Tuning a minibinder against adenine methyltransferase

The starting design is a 90-residue minibinder that rests three strands and part of a helix against its target, adenine methyltransferase, while a long N-terminal loop stretches along the neighbouring surface.

Target sequence: MSWSEDKLFSSKKQDWGTPWSFFNKINDEFNFVLDAAASAENHKCVLYLTRNALSLPWHKISRGEAVWLNPPYGREVGKWIEKSYWESTKGCTVVCLTFARTDTKWWHDWAMRAAEIRLVRGRIKFQKAPNSAPAPSCLLIFDEKRRTPRFSAMER

Starting binder: MSDDDDRPRAPSRARDRKGRPGYASVLLKDPAKPDEAIAILRLYADGTVEVQPFDGDGPLPDPRRVPASELTEVEADAIAKLLRYLASRR

In silico complex, binder last:
Amino acid sequence: MSWSEDKLFSSKKQDWGTPWSFFNKINDEFNFVLDAAASAENHKCVLYLTRNALSLPWHKISRGEAVWLNPPYGREVGKWIEKSYWESTKGCTVVCLTFARTDTKWWHDWAMRAAEIRLVRGRIKFQKAPNSAPAPSCLLIFDEKRRTPRFSAMER
Amino acid sequence: MSDDDDRPRAPSRARDRKGRPGYASVLLKDPAKPDEAIAILRLYADGTVEVQPFDGDGPLPDPRRVPASELTEVEADAIAKLLRYLASRR
Repeated sequence: MSWSEDKLFSSKKQDWGTPWSFFNKINDEFNFVLDAAASAENHKCVLYLTRNALSLPWHKISRGEAVWLNPPYGREVGKWIEKSYWESTKGCTVVCLTFARTDTKWWHDWAMRAAEIRLVRGRIKFQKAPNSAPAPSCLLIFDEKRRTPRFSAMER
Repeated sequence: MSDDDDRPRAPSRARDRKGRPGYASVLLKDPAKPDEAIAILRLYADGTVEVQPFDGDGPLPDPRRVPASELTEVEADAIAKLLRYLASRR
């Protein structure tokens, strides 16, 4: 059924965690202090936020240090990307793992304000997912040094 | 993929863009309501701990920074857990 992909994108994806092998490579570079969209069962940092993260000041919580974000998949991804940008203007670095949806309004309004867009070669096998990711992934790296992205690549 | 690849590990490189913070952090949860945070604890290399009060809207003003001996029991327990986590990394 063509619409089964919409169900897959809506609920089951939110239980899918970033594999530690992938996260650890990025963490070597950024030393994340805060996981902005996590749960008690699935978090990449000792300091993490849950349900109300969009209303909280990440830059104050992390005290200007790096923030990891794997946002809940779905219609509200754009809100998370927009917040990532605004938080980065207040002194923290936000690194967001998301699908490379270059056709969306939020990509052009907010993702294109990242300092770096890092394209992921290969498909990520998310924790608890039955298969590799259904779409290409990228990292959006927001920081105060650039508001127009340079492009780079990495392996999954 | 091995089980070792799907778990946390200490960073393997000194390189970073933001520099390493001078502290490690943990969120102190309300013992009576484990879903609710009441403080952020920041452990510094000199052994002092900064206690930042926290409510549902985020960090509150007026953090205090004290030696570990002056922490409350729940604060000290959270710091002990953080120290065990840090020690489990190389």

All structures and effects on binding described here come from computation, not experiment. Each trial makes replacements in the template, meaning the best binder so far.

Binder Pro8 lies against target Trp20, Arg15 against target Glu29, and Asp16 grazes the same acidic stretch. Binder Arg42 hydrogen-bonds to the target's Ile61 backbone, near the like charge of target Arg63. What do Pro8Gln, Arg15Lys, Asp16Val and Arg42Gln do together?

Result: Predicted binding is greatly reduced, and the binder has no reliable placement. Any relief of charge repulsion may be outweighed by lost packing or hydrogen bonding.

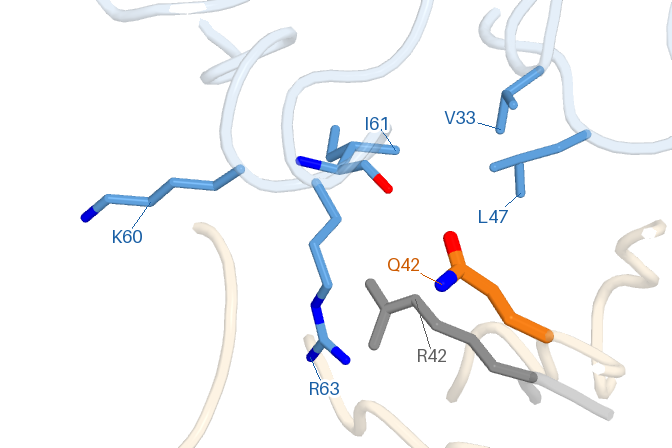
Arg42Gln is overlaid on the template's pose near target Ile61 and Arg63, with the old side chain gray, the new one orange and target residues blue. Here and below, any dashes link polar atoms that lie close in one sampled model; the discussion ignores those that don't recur across predictions.

Binder Ser25, on the first strand, skims target Val33, Val46 and Leu47, while loop residue Asp57 skims target Leu56 and Pro57. How do Ser25Leu and Asp57Glu fare?

Result: The pair ranks worse, with an uncertain pose. Leucine may be too bulky here, though its effect is not isolated.

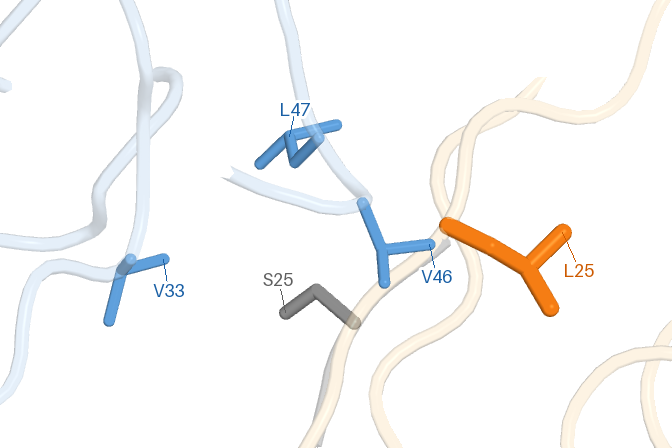
Ser25Leu is overlaid near target Val33, Val46 and Leu47.

On the binder's third strand, Glu50 forms a salt bridge with target Arg63. What follows from Glu50Gln?

Result: Predicted binding is reduced, and no dependable pose emerges. Glutamine has a similar shape, so the negative charge probably matters.

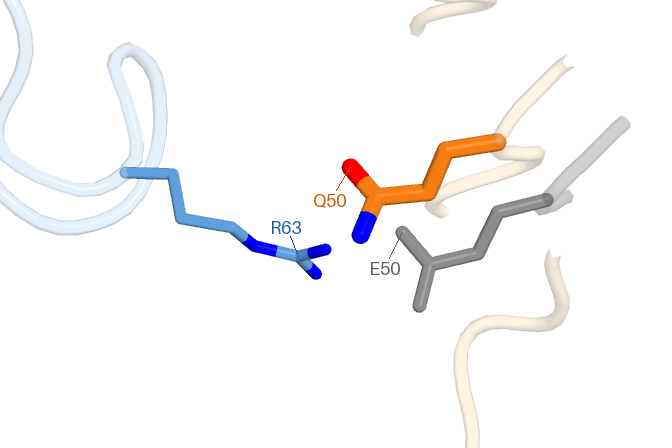
Glu50Gln is overlaid beside target Arg63.

Binder Ser12 hydrogen-bonds to target Asp28, and Val26 meets target Val46. Binder Phe54 and Pro59 together cover target Leu56, Pro57, Lys60 and Ile61. What about Ser12Gln, Val26Leu, Phe54Leu and Pro59Met?

Result: By the model, this variant is less likely to bind, and its position is unclear. The rings may fit that largely hydrophobic patch better than flexible chains do.

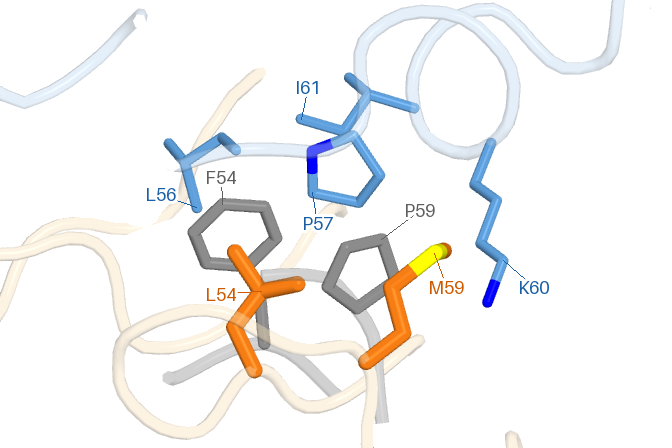
Pro59Met and Phe54Leu appear with target Leu56, Pro57, Lys60 and Ile61.

Binder Pro11 brushes target Asn27, Asp28 and Asn31, Ser25 makes only light contact, and Ala39 on the second strand has no steady partner. What happens with Pro11Phe, Ser25Pro and Ala39Arg?

Result: The design ranks far worse and cannot be placed with confidence. One possible cause is proline disrupting the first strand's backbone hydrogen bonds.

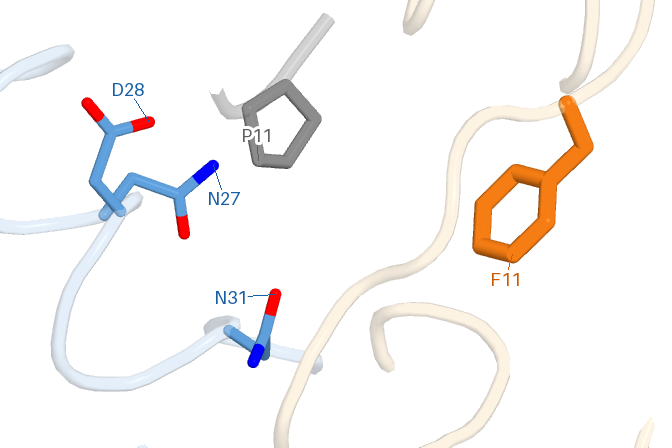
Pro11Phe is overlaid near target Asn27, Asp28 and Asn31.

Binder Arg9 touches target Asn24 and forms a salt bridge with target Asp28, which binder Asp16 grazes. Binder Tyr23 leans on target Arg63 and hydrogen-bonds to the target's Ser62 backbone. How do Arg9Val, Asp16Ile and Tyr23Phe compare?

Result: They are predicted to diminish binding sharply, leaving the pose unresolved. These nonpolar side chains cannot make those polar links, a plausible cause.

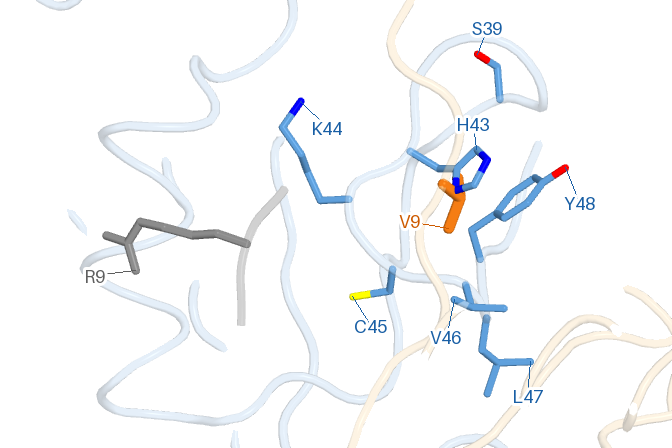
Arg9Val is overlaid with target His43, Lys44, Cys45 and Val46 in view.

Binder Gln52, on the third strand, hydrogen-bonds to target Arg63. What does Gln52Glu do?

Result: Predicted binding is improved, and this variant becomes the template. Glu52 forms a salt bridge with target Arg63, likely complementing its charge better than the neutral amide does.

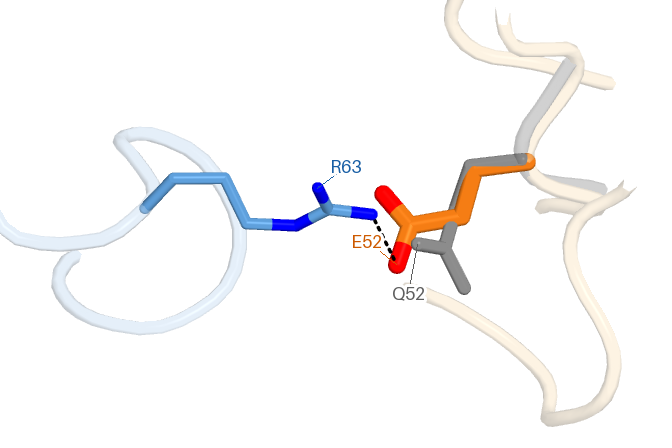
Gln52Glu appears beside target Arg63.

With binder Glu52 now paired to target Arg63, how does Glu52Ser fare?

Result: It ranks far worse, without a trustworthy pose. Serine is neutral and probably too short to reach the arginine.

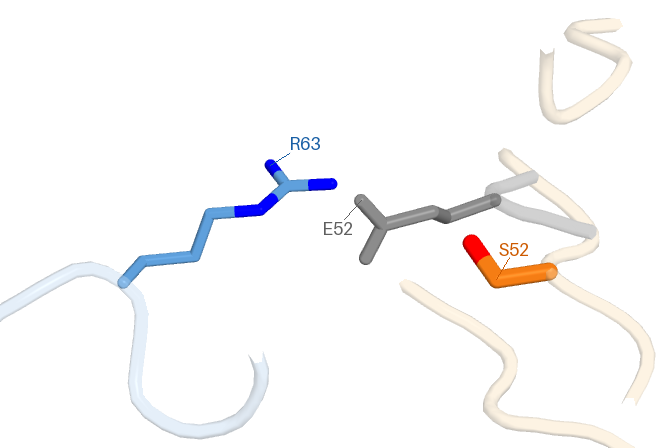
Glu52Ser appears beside target Arg63.

The backbone of binder Arg7 hydrogen-bonds to target Asn24, while first-strand Val26 and Leu27 rest on target Val46 and Leu47. What comes of Arg7Gln, Val26Leu and Leu27Phe?

Result: The set is predicted to boost binding and is carried forward. Gln7 keeps the backbone bond, Leu26 makes only glancing contact, and Phe27 spans target Leu47 and Leu49. That wider hydrophobic coverage may outweigh a lost bond between binder Asp5 and target Ser21.

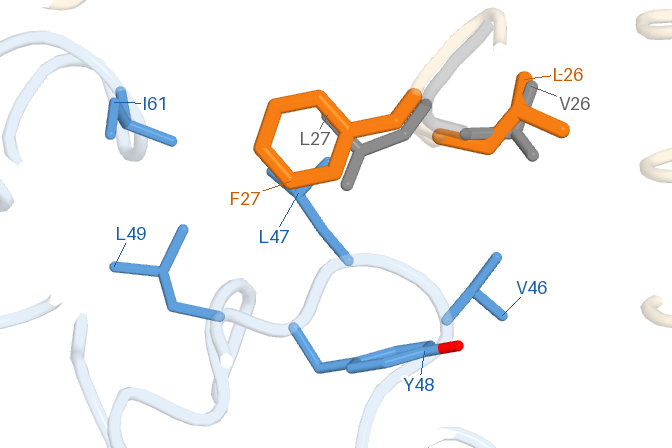
Leu27Phe and Val26Leu appear with target Val46, Leu47, Tyr48 and Leu49.

Binder Pro21, in a loop, sits against target Val33 and Glu65, and helix residue Leu82 against target Val46. What about Pro21Val with Leu82Val?

Result: Predicted binding is reduced. Val82 retains its contact, but Val21 has no steady one, and binder Arg17 loses its salt bridge to target Glu29. Proline's rigidity may help position the loop.

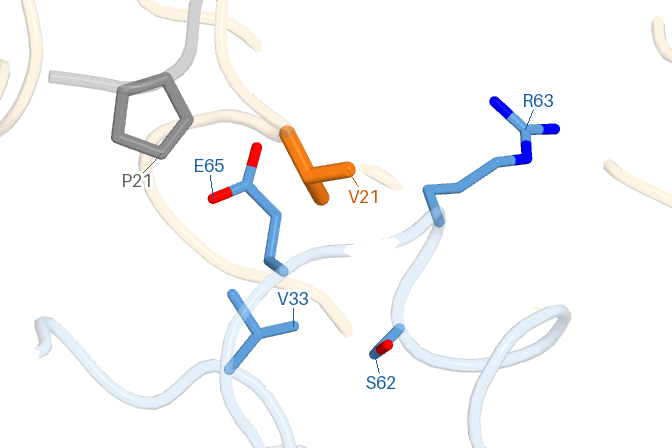
Pro21Val is overlaid near target Val33, Ser62, Arg63 and Glu65.

Binder Pro11 still brushes target Asn27, Asp28 and Asn31. What does Pro11Gly do?

Result: The model finds it far less likely to bind and gives no firm pose. Glycine may leave this template's loop too flexible.

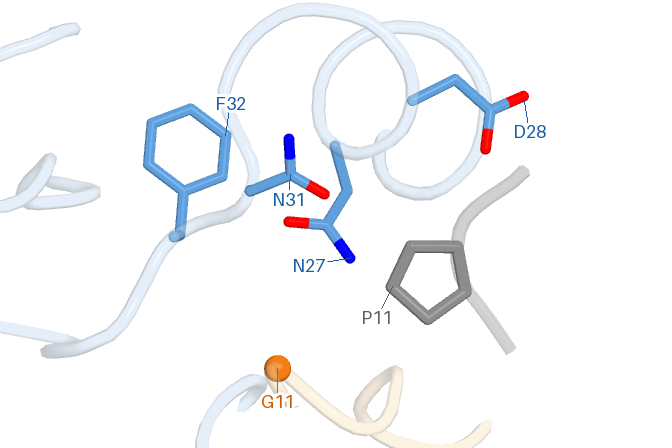
Pro11Gly is overlaid near target Asn27, Asp28, Asn31 and Phe32.

Binder Gln7 bonds through its backbone to target Asn24, Ser25 skims the patch around target Val46, and binder Lys29 and Lys33 lack steady partners. How do Gln7Arg, Ser25Ala, Lys29Arg and Lys33Asn fare?

Result: This combination ranks better and becomes the template. Arg7 keeps the bond, Ala25 stays in light contact, Arg29 grazes target Tyr48, and Asn33 remains free. Binder Tyr23 gains contact with target Val33, but these small changes offer no clear explanation.

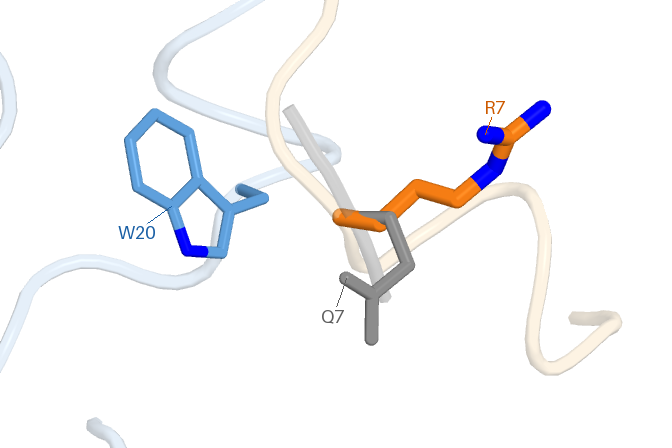
Gln7Arg appears with target Trp20.

Binder Arg9 pairs with target Asp28, Pro21 meets target Asn31, Val33 and Glu65, and binder Arg29 grazes target Tyr48. What follows from Arg9Tyr, Pro21Leu and Arg29Phe?

Result: Predicted binding is greatly reduced. The pose shifts, Tyr9 touches target Asn24 without the salt bridge, and Leu21 and Phe29 find no steady partner. Losing the charge and the proline may both contribute.

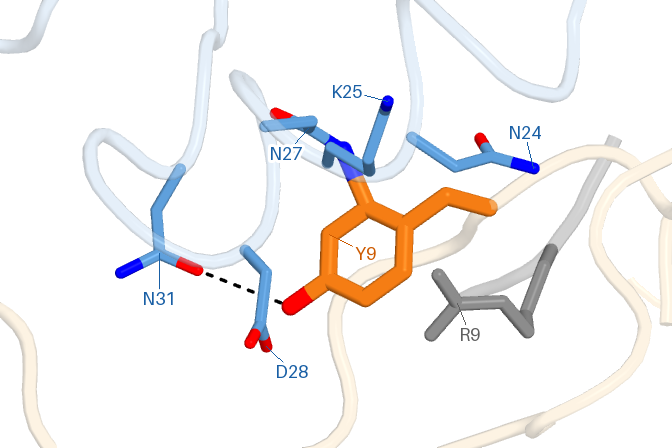
Arg9Tyr appears with target Asn24, Lys25, Asn27 and Asp28.

Binder Pro11 now rests on target Asn27 and Asn31, while helix residue Arg84 has no steady target contact. What happens with Pro11Gly and Arg84Glu?

Result: Predicted binding is improved, and both replacements join the template. In a shifted pose, Gly11 hydrogen-bonds backbone to backbone with target Lys44 and Val46, and binder Ala10 meets target Cys45. Binder Arg17 leaves target Glu29 and Phe30, and Glu84 remains without a partner. Glycine probably permits this close approach, but its earlier setback suggests it depends on Glu84, the intervening replacements, or both.

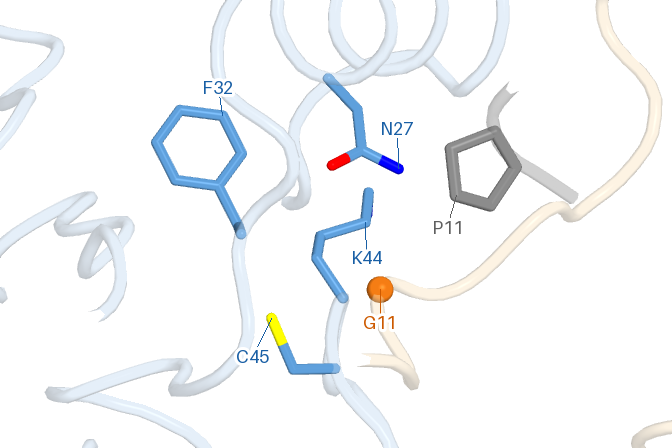
Pro11Gly is overlaid near target Asn27, Phe32, Lys44 and Cys45.

With binder Gly11 bonded to the backbone of target Lys44 and Val46, what does Gly11Tyr do?

Result: It ranks worse. Tyr11 makes no steady contact, and binder Asp5, Asp6 and Ala10 also lose contacts, suggesting that the ring cannot fit this close approach.

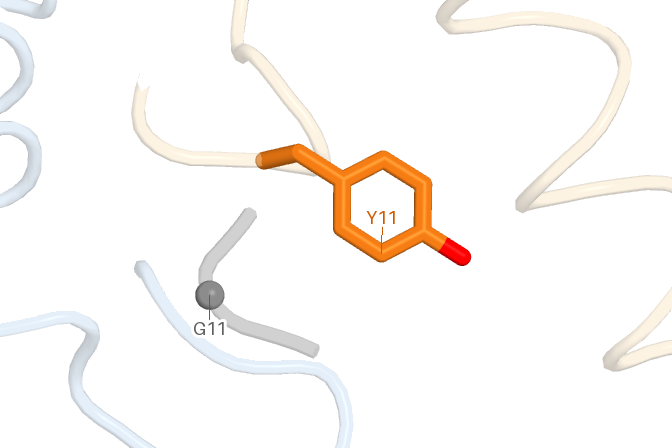
Gly11Tyr is shown with the template laid onto the variant's pose.

The backbone of binder Asp5 bonds to target Asn24, Pro8 lies against target Trp20, and binder Ser12 and Tyr85 touch target Val46. How do Asp5Tyr, Pro8Gly, Ser12Phe and Tyr85Val compare?

Result: They are predicted to diminish binding greatly. Tyr5 and Phe12 lack steady contacts, Gly8 and Val85 only skim the surface, and Gly11 loses its bond to target Lys44. Reduced packing and a disturbed loop may share the blame.

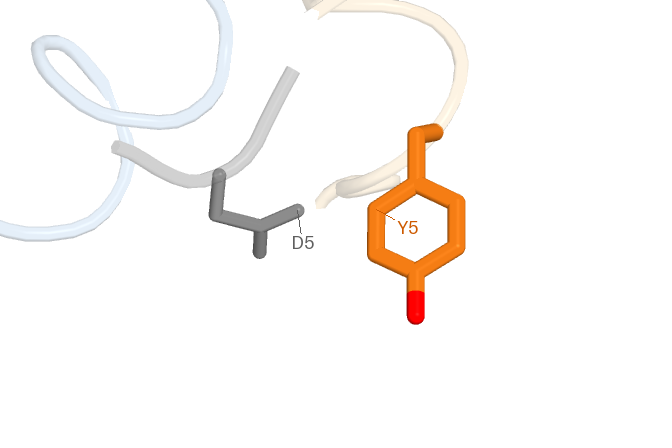
Asp5Tyr is shown with the template laid onto the variant's pose.

The best design overall is the template that gained Pro11Gly and Arg84Glu. It also carries Ser25Ala, Val26Leu, Leu27Phe, Lys29Arg, Lys33Asn and Gln52Glu, and ranks far better than the start, with a confidently predicted interface.

Final binder: MSDDDDRPRAGSRARDRKGRPGYAALFLRDPANPDEAIAILRLYADGTVEVEPFDGDGPLPDPRRVPASELTEVEADAIAKLLEYLASRR

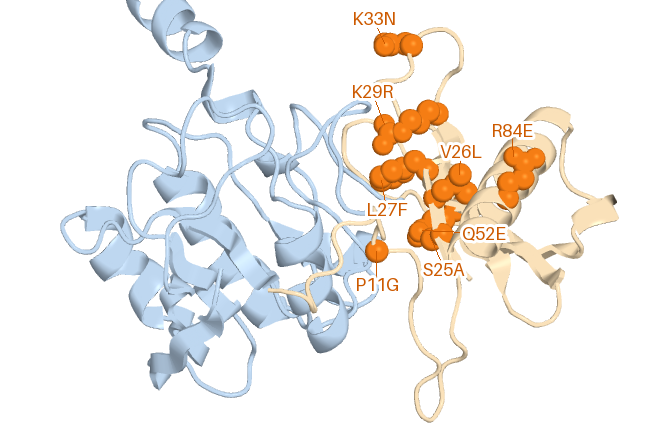
The final complex shows the target in pale blue and the binder in pale orange, with side chains that differ from the start as orange spheres.

The predictions most clearly favor glutamates at binder positions 50 and 52, both paired with target Arg63. On evidence from combined replacements, they also favor hydrophobic rings: binder Phe27 over target Leu47 and Leu49, binder Phe54 and Pro59 around target Ile61, binder Pro8 on target Trp20, and binder Tyr85 on target Val46.

In the binder's long loop, they favor Arg9 opposite target Asp28, proline at 21, and glycine at 11 when the loop can reach the backbone of target Lys44 and Val46. They argue against neutralizing the glutamates, placing an aromatic ring at 11 and, more tentatively, putting leucine or proline at 25.